Mutations in a nanobody directed at a bacterial SCP orthologue domain

The surface covered by the starting nanobody combined one face of a helix near the target's N terminus with two loop segments from later in the chain. It offered nonpolar side chains, a histidine, a glutamate and exposed backbone. The target was the bacterial SCP orthologue domain-containing protein of Bifidobacterium psychraerophilum, and the sequence used may represent one domain of it.

Target sequence: MSVIRNQDLESGRAALERWHGLALHQAAAGDAKAHVDLPRKDYAMAVRYSLYLLTLRAPGGAVEVRVAPWGAVKILDGPSSDPHNLTPPDTIELDPDVWLRVACGITSWSSERDSGHISAMGERDDLSRLLPLLSAEHPQA

Starting nanobody (VHH): EVQLVESGGGLVQTGDSLRLSCAASGSDLGRYLTAWFRQAPGKQRELVARVADVFAPEYADFAKVRFTISRDTAKQTVYLQMSSLRPEDTAVYYCAVLEDAKFYWGQGTQVTVSS

Structure prediction before any mutation:
Amino acid sequence: MSVIRNQDLESGRAALERWHGLALHQAAAGDAKAHVDLPRKDYAMAVRYSLYLLTLRAPGGAVEVRVAPWGAVKILDGPSSDPHNLTPPDTIELDPDVWLRVACGITSWSSERDSGHISAMGERDDLSRLLPLLSAEHPQA
Amino acid sequence: EVQLVESGGGLVQTGDSLRLSCAASGSDLGRYLTAWFRQAPGKQRELVARVADVFAPEYADFAKVRFTISRDTAKQTVYLQMSSLRPEDTAVYYCAVLEDAKFYWGQGTQVTVSS
Repeated sequence: MSVIRNQDLESGRAALERWHGLALHQAAAGDAKAHVDLPRKDYAMAVRYSLYLLTLRAPGGAVEVRVAPWGAVKILDGPSSDPHNLTPPDTIELDPDVWLRVACGITSWSSERDSGHISAMGERDDLSRLLPLLSAEHPQA
Repeated sequence: EVQLVESGGGLVQTGDSLRLSCAASGSDLGRYLTAWFRQAPGKQRELVARVADVFAPEYADFAKVRFTISRDTAKQTVYLQMSSLRPEDTAVYYCAVLEDAKFYWGQGTQVTVSS
């Protein structure tokens, strides 16, 4: 089940676009971590759409990324040494503002983690290689 | 290292058009957000337009009708087509790329619009 319904994809893209435009303006003015003022439903849609983009870039079930209260997705392949998926997924949890910032490239993953804004359990605890989600392409590891 | 060089500015009259160009090196413009900003004397730098693969181009309210951002990734160049210029558009125009959470800026190109 997708984190966002197909009929909501354009609404989600538009919400992410609005968030990003405001965040970019604030970042260029030196205020990258300021709260972006949008209605709660637009925040929800921006988070869900960006998590959907993450699942397209890195399909799988080895890592669960949680952005409460708006959504969670599973991504990345597990190791070949666990062919029956007996190991629970690694987990990553972060607030909506933090997720949207790293997904749109406003702040770096390492800066947000070093500030204590990202909770991660397991080996696959660094998504920086997959970010930002602004390009159809991403480099292979 | 990412380097950006703007060109195409100048002195024009109200109602004229200009096309600004920004040549990039050391970056893949197809992967990252590219934008134009402007700064008038005594004012803060403000966004004019931006583009990334996953979004349609977006514009500040003052630019929505009169300005068009585009890019040619084969030439690693981003453009700003400005039409119906007004004295309020007088500013230094900066090309920007946001790569790896860092803004890279050009030196700017002056646009001066006389009445």

Every structure and every verdict on binding here came from computation, with no experimental measurement behind it. Residues were numbered sequentially along each chain, without an antibody numbering scheme. Each round applied script-chosen mutations to the best binder so far, called the template.

In the starting model, the binder's CDR2 loop laid Arg50 and Phe55 against the helix around target His20 and made backbone hydrogen bonds with target Leu134. Binder Leu33 in CDR1, Phe37 and Leu47 in the framework, and Phe103 in CDR3 covered the helix onward to target Ala28. CDR3 also reached the target loop from Ile106 to Ser108.

Round 1 combined p.Asp53His in CDR2 with p.Ala101Tyr and p.Phe103Val in CDR3, and was strongly disfavored by the calculation. In the template, binder Asp53 had bonded to the backbone of target Leu134, Ala101 had rested on target Thr107 and Ser108, and Phe103 had covered target Leu24, Ala27 and Ala28. The variant could not be placed reliably. Tyrosine may have crowded the loop while valine left the helix poorly covered.

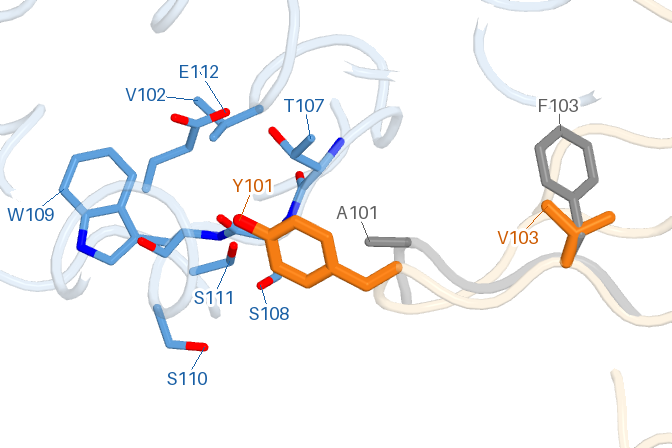
Mutations p.Ala101Tyr and p.Phe103Val, laid onto the template pose near target Thr107 and Ser108, with old side chains gray, new ones orange and target residues blue. Each close-up shows one of several predicted models, with close polar atoms joined by dashes; the text goes by what most predictions agree on, which may be fewer bonds.

In round 2, p.Arg31Ile in CDR1 and p.Arg50Ser, p.Val54Ala and p.Phe55Asn in CDR2 left the assessment about level, and the template was kept. The binder shifted, losing the hydrogen bonds from its Arg50 to target Glu17 and His20, and its positions 31 and 54 had no lasting contact. Binder Asn55 left the helix to bond with the backbone of target Leu134, while the backbone of binder Leu47 bonded to target His25. These gains plausibly offset the losses.

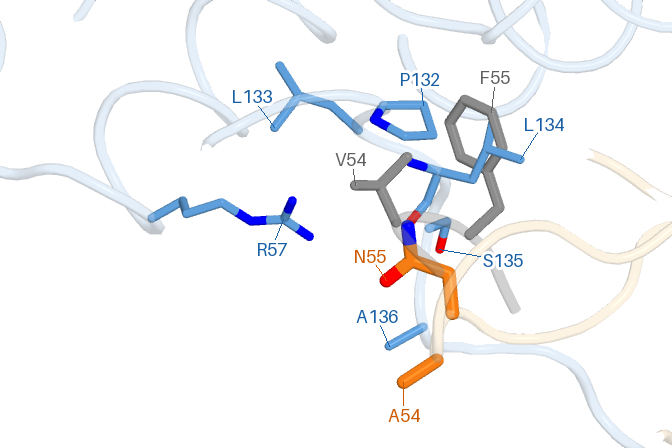
Mutations p.Phe55Asn and p.Val54Ala near target Leu134 and Ser135, with the old binder laid onto the new pose.

Round 3 introduced p.Ala52Gly, p.Phe55His and p.Glu58Arg, a CDR2 set that the calculation disfavored. Binder Ala52 had only grazed target Leu134, whereas Phe55 had lain against target Leu16, Glu17, His20 and Leu134. Replacing binder Glu58 removed a negative charge near target Glu17, yet no dependable pose emerged. A more polar ring and a more flexible loop may have outweighed any electrostatic relief.

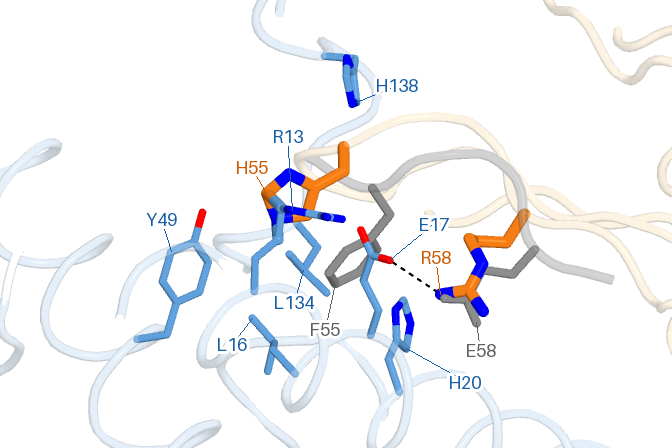
Mutations p.Phe55His and p.Glu58Arg beside target Leu16, Glu17 and His20.

Round 4 paired p.Arg50Asp in CDR2 with p.Ala101Met in CDR3 and was heavily disfavored. The binder's position became uncertain. Aspartate probably could not reproduce the bonds from Arg50 to target His20 and the Glu17 backbone, and may have been repelled by that glutamate. Methionine also added bulk where alanine had sat against target Thr107 and Ser108.

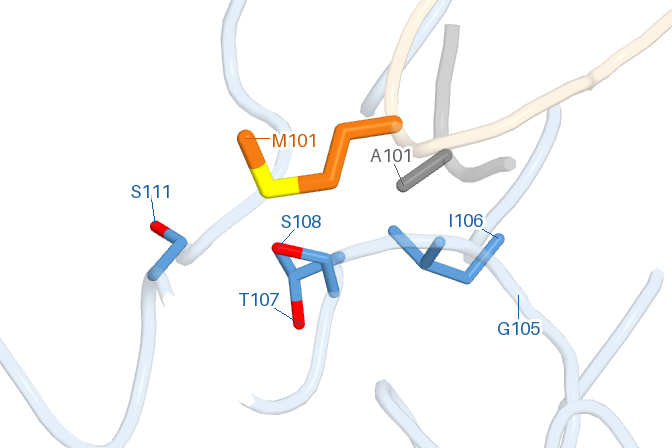
Mutation p.Ala101Met beside target Ile106, Thr107 and Ser108.

For round 5, with p.Phe55Trp and p.Glu58Asp in CDR2 and p.Leu98Ser in CDR3, the calculation was strongly unfavorable. No trustworthy complex was obtained. Serine would be expected to give up the nonpolar contact between binder Leu98 and target Ile106, and tryptophan may have been too large for the site by target Leu16 and His20. Aspartate retained the negative charge that had sat near target Glu17.

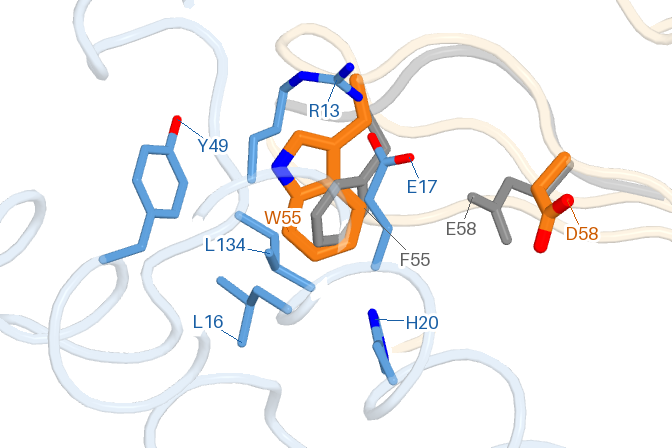
Mutations p.Phe55Trp and p.Glu58Asp near target Leu16, Glu17 and His20.

Round 6 made one mutation in each CDR, p.Arg31Gln, p.Phe55Tyr and p.Phe103Trp, and was disfavored by a wide margin. Binder Arg31 had been peripheral, but both phenylalanines had pressed on the target helix. Their larger, more polar replacements may have fitted it poorly, although no reliable pose was available to confirm this.

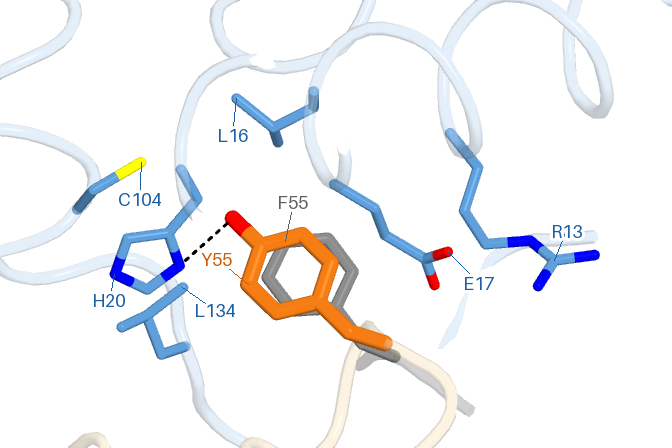
Mutation p.Phe55Tyr among target Leu16, Glu17, His20 and Leu134.

In round 7, p.Gly30Asn and p.Leu33Tyr in CDR1, together with p.Ala56Tyr in CDR2, were disfavored. Binder Gly30 had brushed target Ser135, Leu33 had contacted target His20 and Leu24, and the Ala56 backbone had bonded to target Glu17. All the replacements were larger, so crowding was a possible cause, but the new contacts remained unresolved.

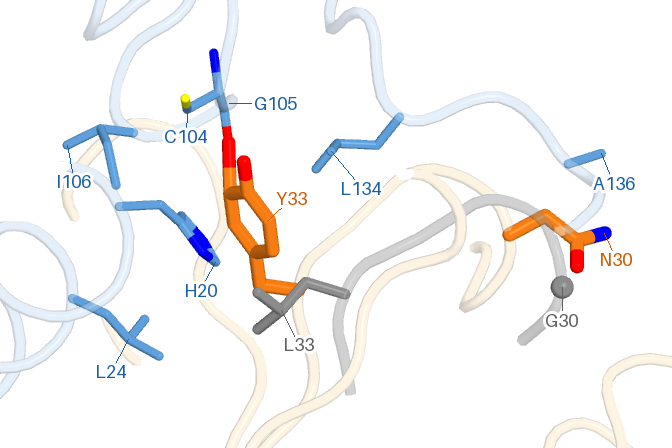
Mutations p.Leu33Tyr and p.Gly30Asn near target His20, Leu24 and Leu134.

Round 8 brought p.Leu33Ile in CDR1 and p.Asp53Asn, p.Val54Ile and p.Ala56Pro in CDR2; the calculation favored the variant, which became the template. The pose shifted, and the backbone bonds of binder positions 53 and 54 moved from target Leu134 to Ser135 and Leu133, respectively. Binder Ile54 now nestled among target Leu16, Leu53, Cys104 and Leu133, while Ile33 stayed on target His20 and Leu24. Proline has no backbone NH, and the bond from position 56 to target Glu17 disappeared, as did the hydrogen bonds of binder Arg50. Better burial at position 54 was a plausible compensation, though no mutation was tested alone.

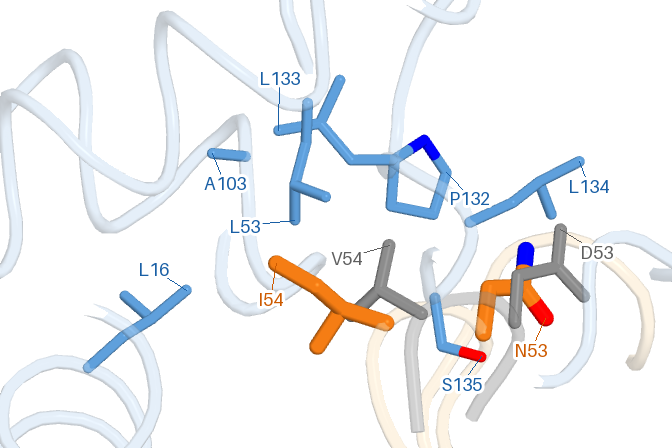
Mutations p.Val54Ile and p.Asp53Asn near target Leu16, Leu53, Leu133 and Ser135, with the old binder laid onto the new pose.

Round 9 tested p.Phe55Leu alone, and this CDR2 mutation was favored and carried forward. Leucine kept the contacts with target Leu16, Glu17 and His20, and the neighboring binder Ile54 additionally reached target Ala103. A smaller side chain that was still nonpolar apparently let the loop settle more closely.

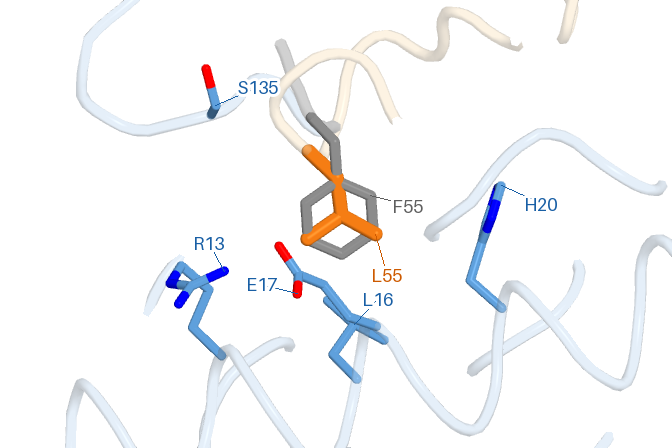
Mutation p.Phe55Leu beside target Leu16, Glu17 and His20.

Round 10, comprising p.Leu55Arg in CDR2 and p.Leu98Glu and p.Phe103Ala in CDR3, was strongly disfavored. No convincing pose remained. Charges had replaced binder Leu55, which lay on target Leu16, and binder Leu98, which lay on target Ala27 and Ile106, while alanine removed the ring covering target Leu24, Ala27 and Ala28. Lost nonpolar packing and the cost of burying charge were likely contributors.

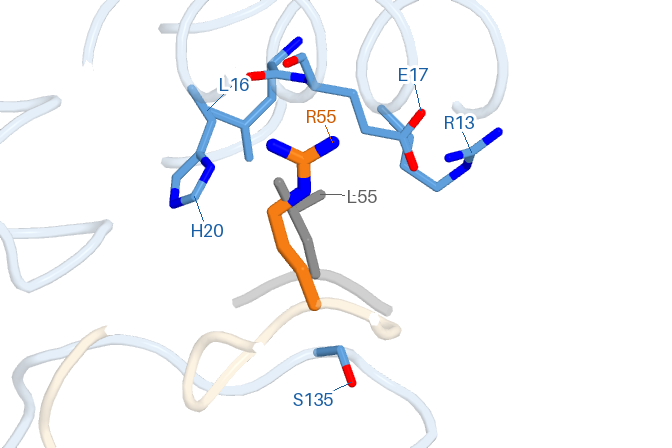
Mutation p.Leu55Arg, laid onto the template pose near target Arg13, Leu16, Glu17 and His20.

Round 11 applied p.Pro56Lys in CDR2 with p.Ala101Val and p.Phe103Val in CDR3, which the calculation sharply disfavored. Binder Pro56 had made only glancing contacts, but Ala101 had touched target Lys33 and shared a backbone bond with target Ile106. Branching at position 101 may have obstructed that bond, and valine at 103 may have fallen short of the helix. The pose was too uncertain to check either idea.

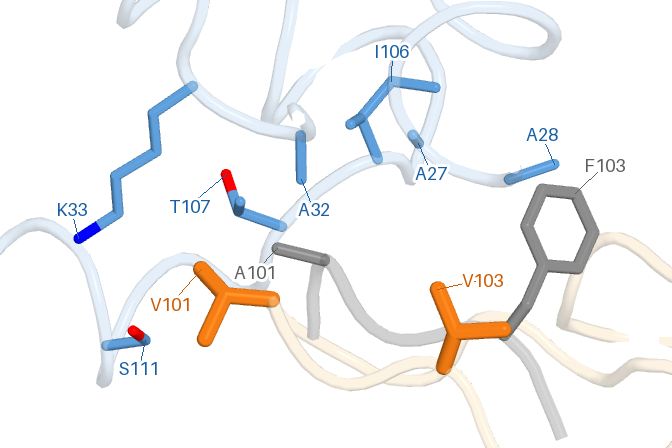
Mutations p.Ala101Val and p.Phe103Val near target Ala27, Ala28, Lys33 and Ile106.

In round 12, p.Arg50Glu and p.Ala52Tyr in CDR2 and p.Asp100Asn in CDR3 were heavily disfavored. The binder again lacked a credible placement. Its Arg50 had lain on target His20 and Leu24, its Ala52 had skimmed His20, and its Asp100 had hydrogen-bonded to target Ile106 and Ser108. Charge reversal near target Glu17, added bulk and a weaker hydrogen-bond acceptor could each have contributed.

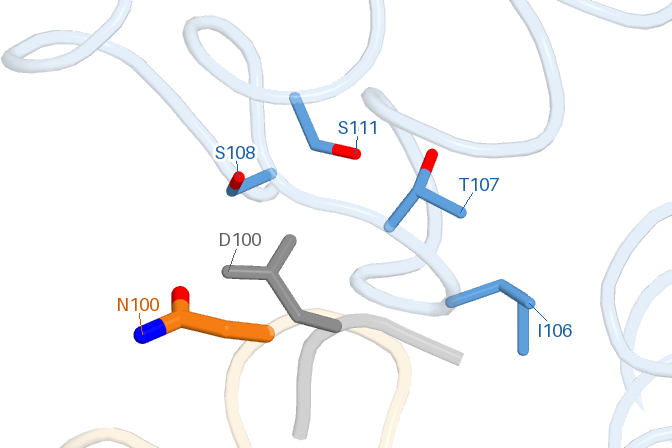
Mutation p.Asp100Asn beside target Ile106, Thr107 and Ser108.

Round 13 joined p.Arg31Leu and p.Tyr32Gln in CDR1 to p.Ala101Gly in CDR3, and was favored, giving a new template. Binder Gly101 kept the backbone bond to target Ile106 but no longer touched target Lys33. Position 31 lost its bond to the backbone of target Leu131, and position 32 its faint contact with target Gly105. Binder Ile33 exchanged target His20 for Leu24 and Ile106, and framework Trp105 reached target Ala28, although binder Leu47 and Asn53 lost some packing. Glycine may have allowed this resettling, but its effect was not isolated.

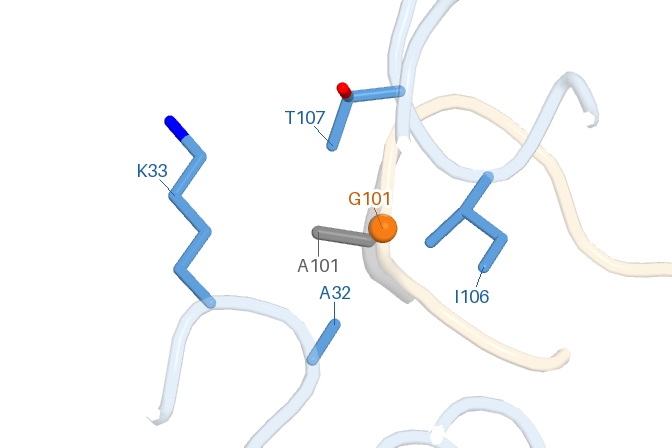
Mutation p.Ala101Gly near target Ala32, Lys33 and Ile106.

The CDR3 mutations of round 14, p.Leu98Trp and p.Asp100Leu, were strongly disfavored. The model gave no secure pose. A leucine side chain could not replace the hydrogen bonding of binder Asp100 to target Ser108, and tryptophan may have overfilled the space between target Ala27 and Ile106.

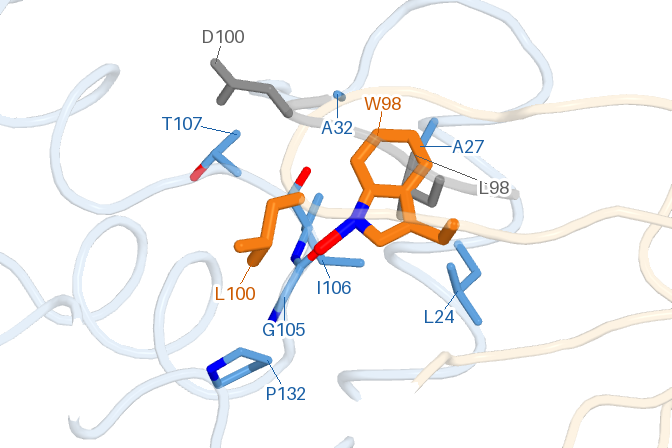
Mutations p.Leu98Trp and p.Asp100Leu near target Ala27, Ile106 and Thr107.

Round 15 introduced p.Gly30Ser and p.Leu31Arg in CDR1 and p.Glu99Asp in CDR3; the set was favored and entered the template. The restored binder Arg31 again bonded to the backbone of target Leu131 and lay against target Pro132, which binder Asn53 also regained. Positions 30 and 99 had no persistent target contact before or after. The long reach of arginine to a backbone carbonyl was therefore the most visible explanation, though indirect effects remained possible.

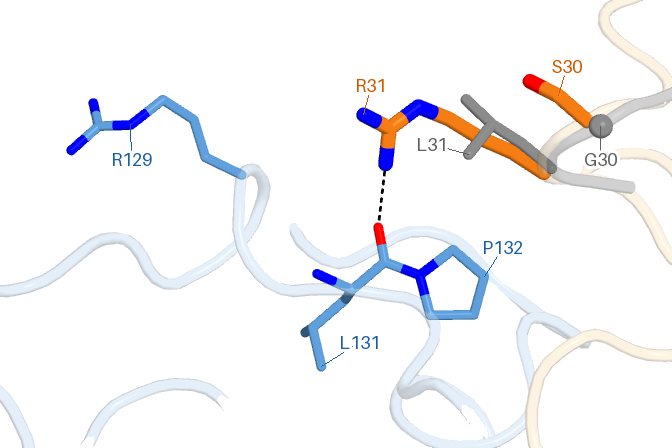
Mutations p.Leu31Arg and p.Gly30Ser near target Arg129, Leu131 and Pro132.

Round 16 consisted of p.Arg50Leu in CDR2, which the calculation disfavored. Leucine still contacted target Leu24 but no longer target His20, and binder Trp105 lost its contact with target Ala28. The shorter side chain seemed unable to span this part of the helix as arginine had.

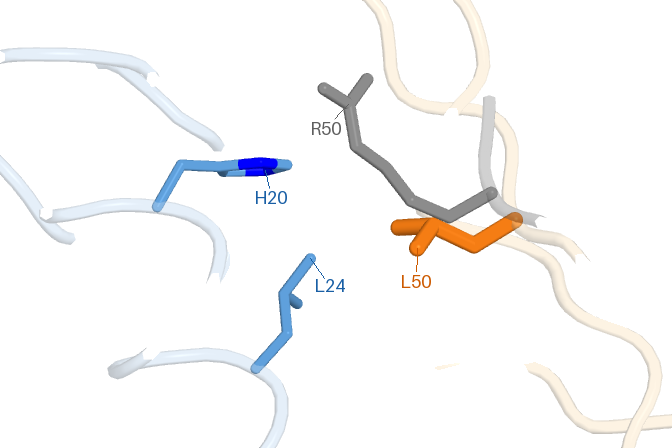
Mutation p.Arg50Leu beside target His20 and Leu24.

In round 17, p.Thr34Ser in CDR1 and p.Glu58Ala in CDR2 were favored and retained. Binder position 34 made no stable target contact in either form, and position 58 still only grazed target Glu17, but binder Arg50 recovered a hydrogen bond to target His20. Removing a nearby carboxylate may have freed the arginine and eased repulsion from Glu17, although a contribution from serine could not be excluded.

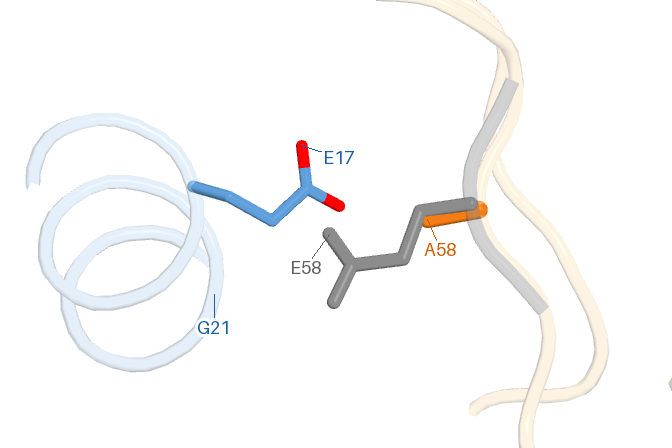
Mutation p.Glu58Ala near target Glu17 and Gly21.

The design from round 17 was the best overall. The calculation favored it strongly over the starting nanobody, and its interface was predicted with confidence.

Final sequence: EVQLVESGGGLVQTGDSLRLSCAASGSDLSRQISAWFRQAPGKQRELVARVANILPPAYADFAKVRFTISRDTAKQTVYLQMSSLRPEDTAVYYCAVLDDGKFYWGQGTQVTVSS

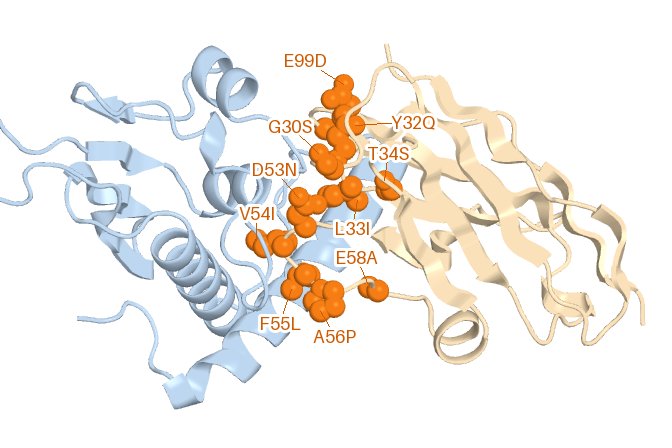
The whole final complex, with the target pale blue, the binder pale orange and side chains that differ from the start as orange spheres.

Taken together, the predictions favored a binder with closely fitted nonpolar side chains. In CDR2, Ile54 filled the site lined by target Leu16, Leu53, Ala103, Cys104 and Leu133, and leucine was preferred to phenylalanine at position 55. Binder Ile33, Phe37, Phe103 and Trp105 covered target Leu24, Ala27 and Ala28, while binder Leu98 met target Ile106.

Around this packing, the predictions favored long, basic side chains and short-range backbone pairing. Binder Arg50 bonded to target His20 and formed a salt bridge with target Glu17, with a neutral alanine at binder position 58. Binder Arg31 reached the backbone of target Ser128 and Leu131, and the acidic Asp100 bonded to target Ser108. The backbones of binder Asn53, Ile54 and Gly101 paired with those of target Ser135, Leu133 and Ile106, respectively.

The predictions argued against leucine or an acid at binder position 50, larger rings or a charge at 55, anything bigger than alanine at 101, and replacement of Leu98, Asp100 or Phe103. Of these cautions, only leucine at position 50 rested on a single mutation; the others were inferred from combinations.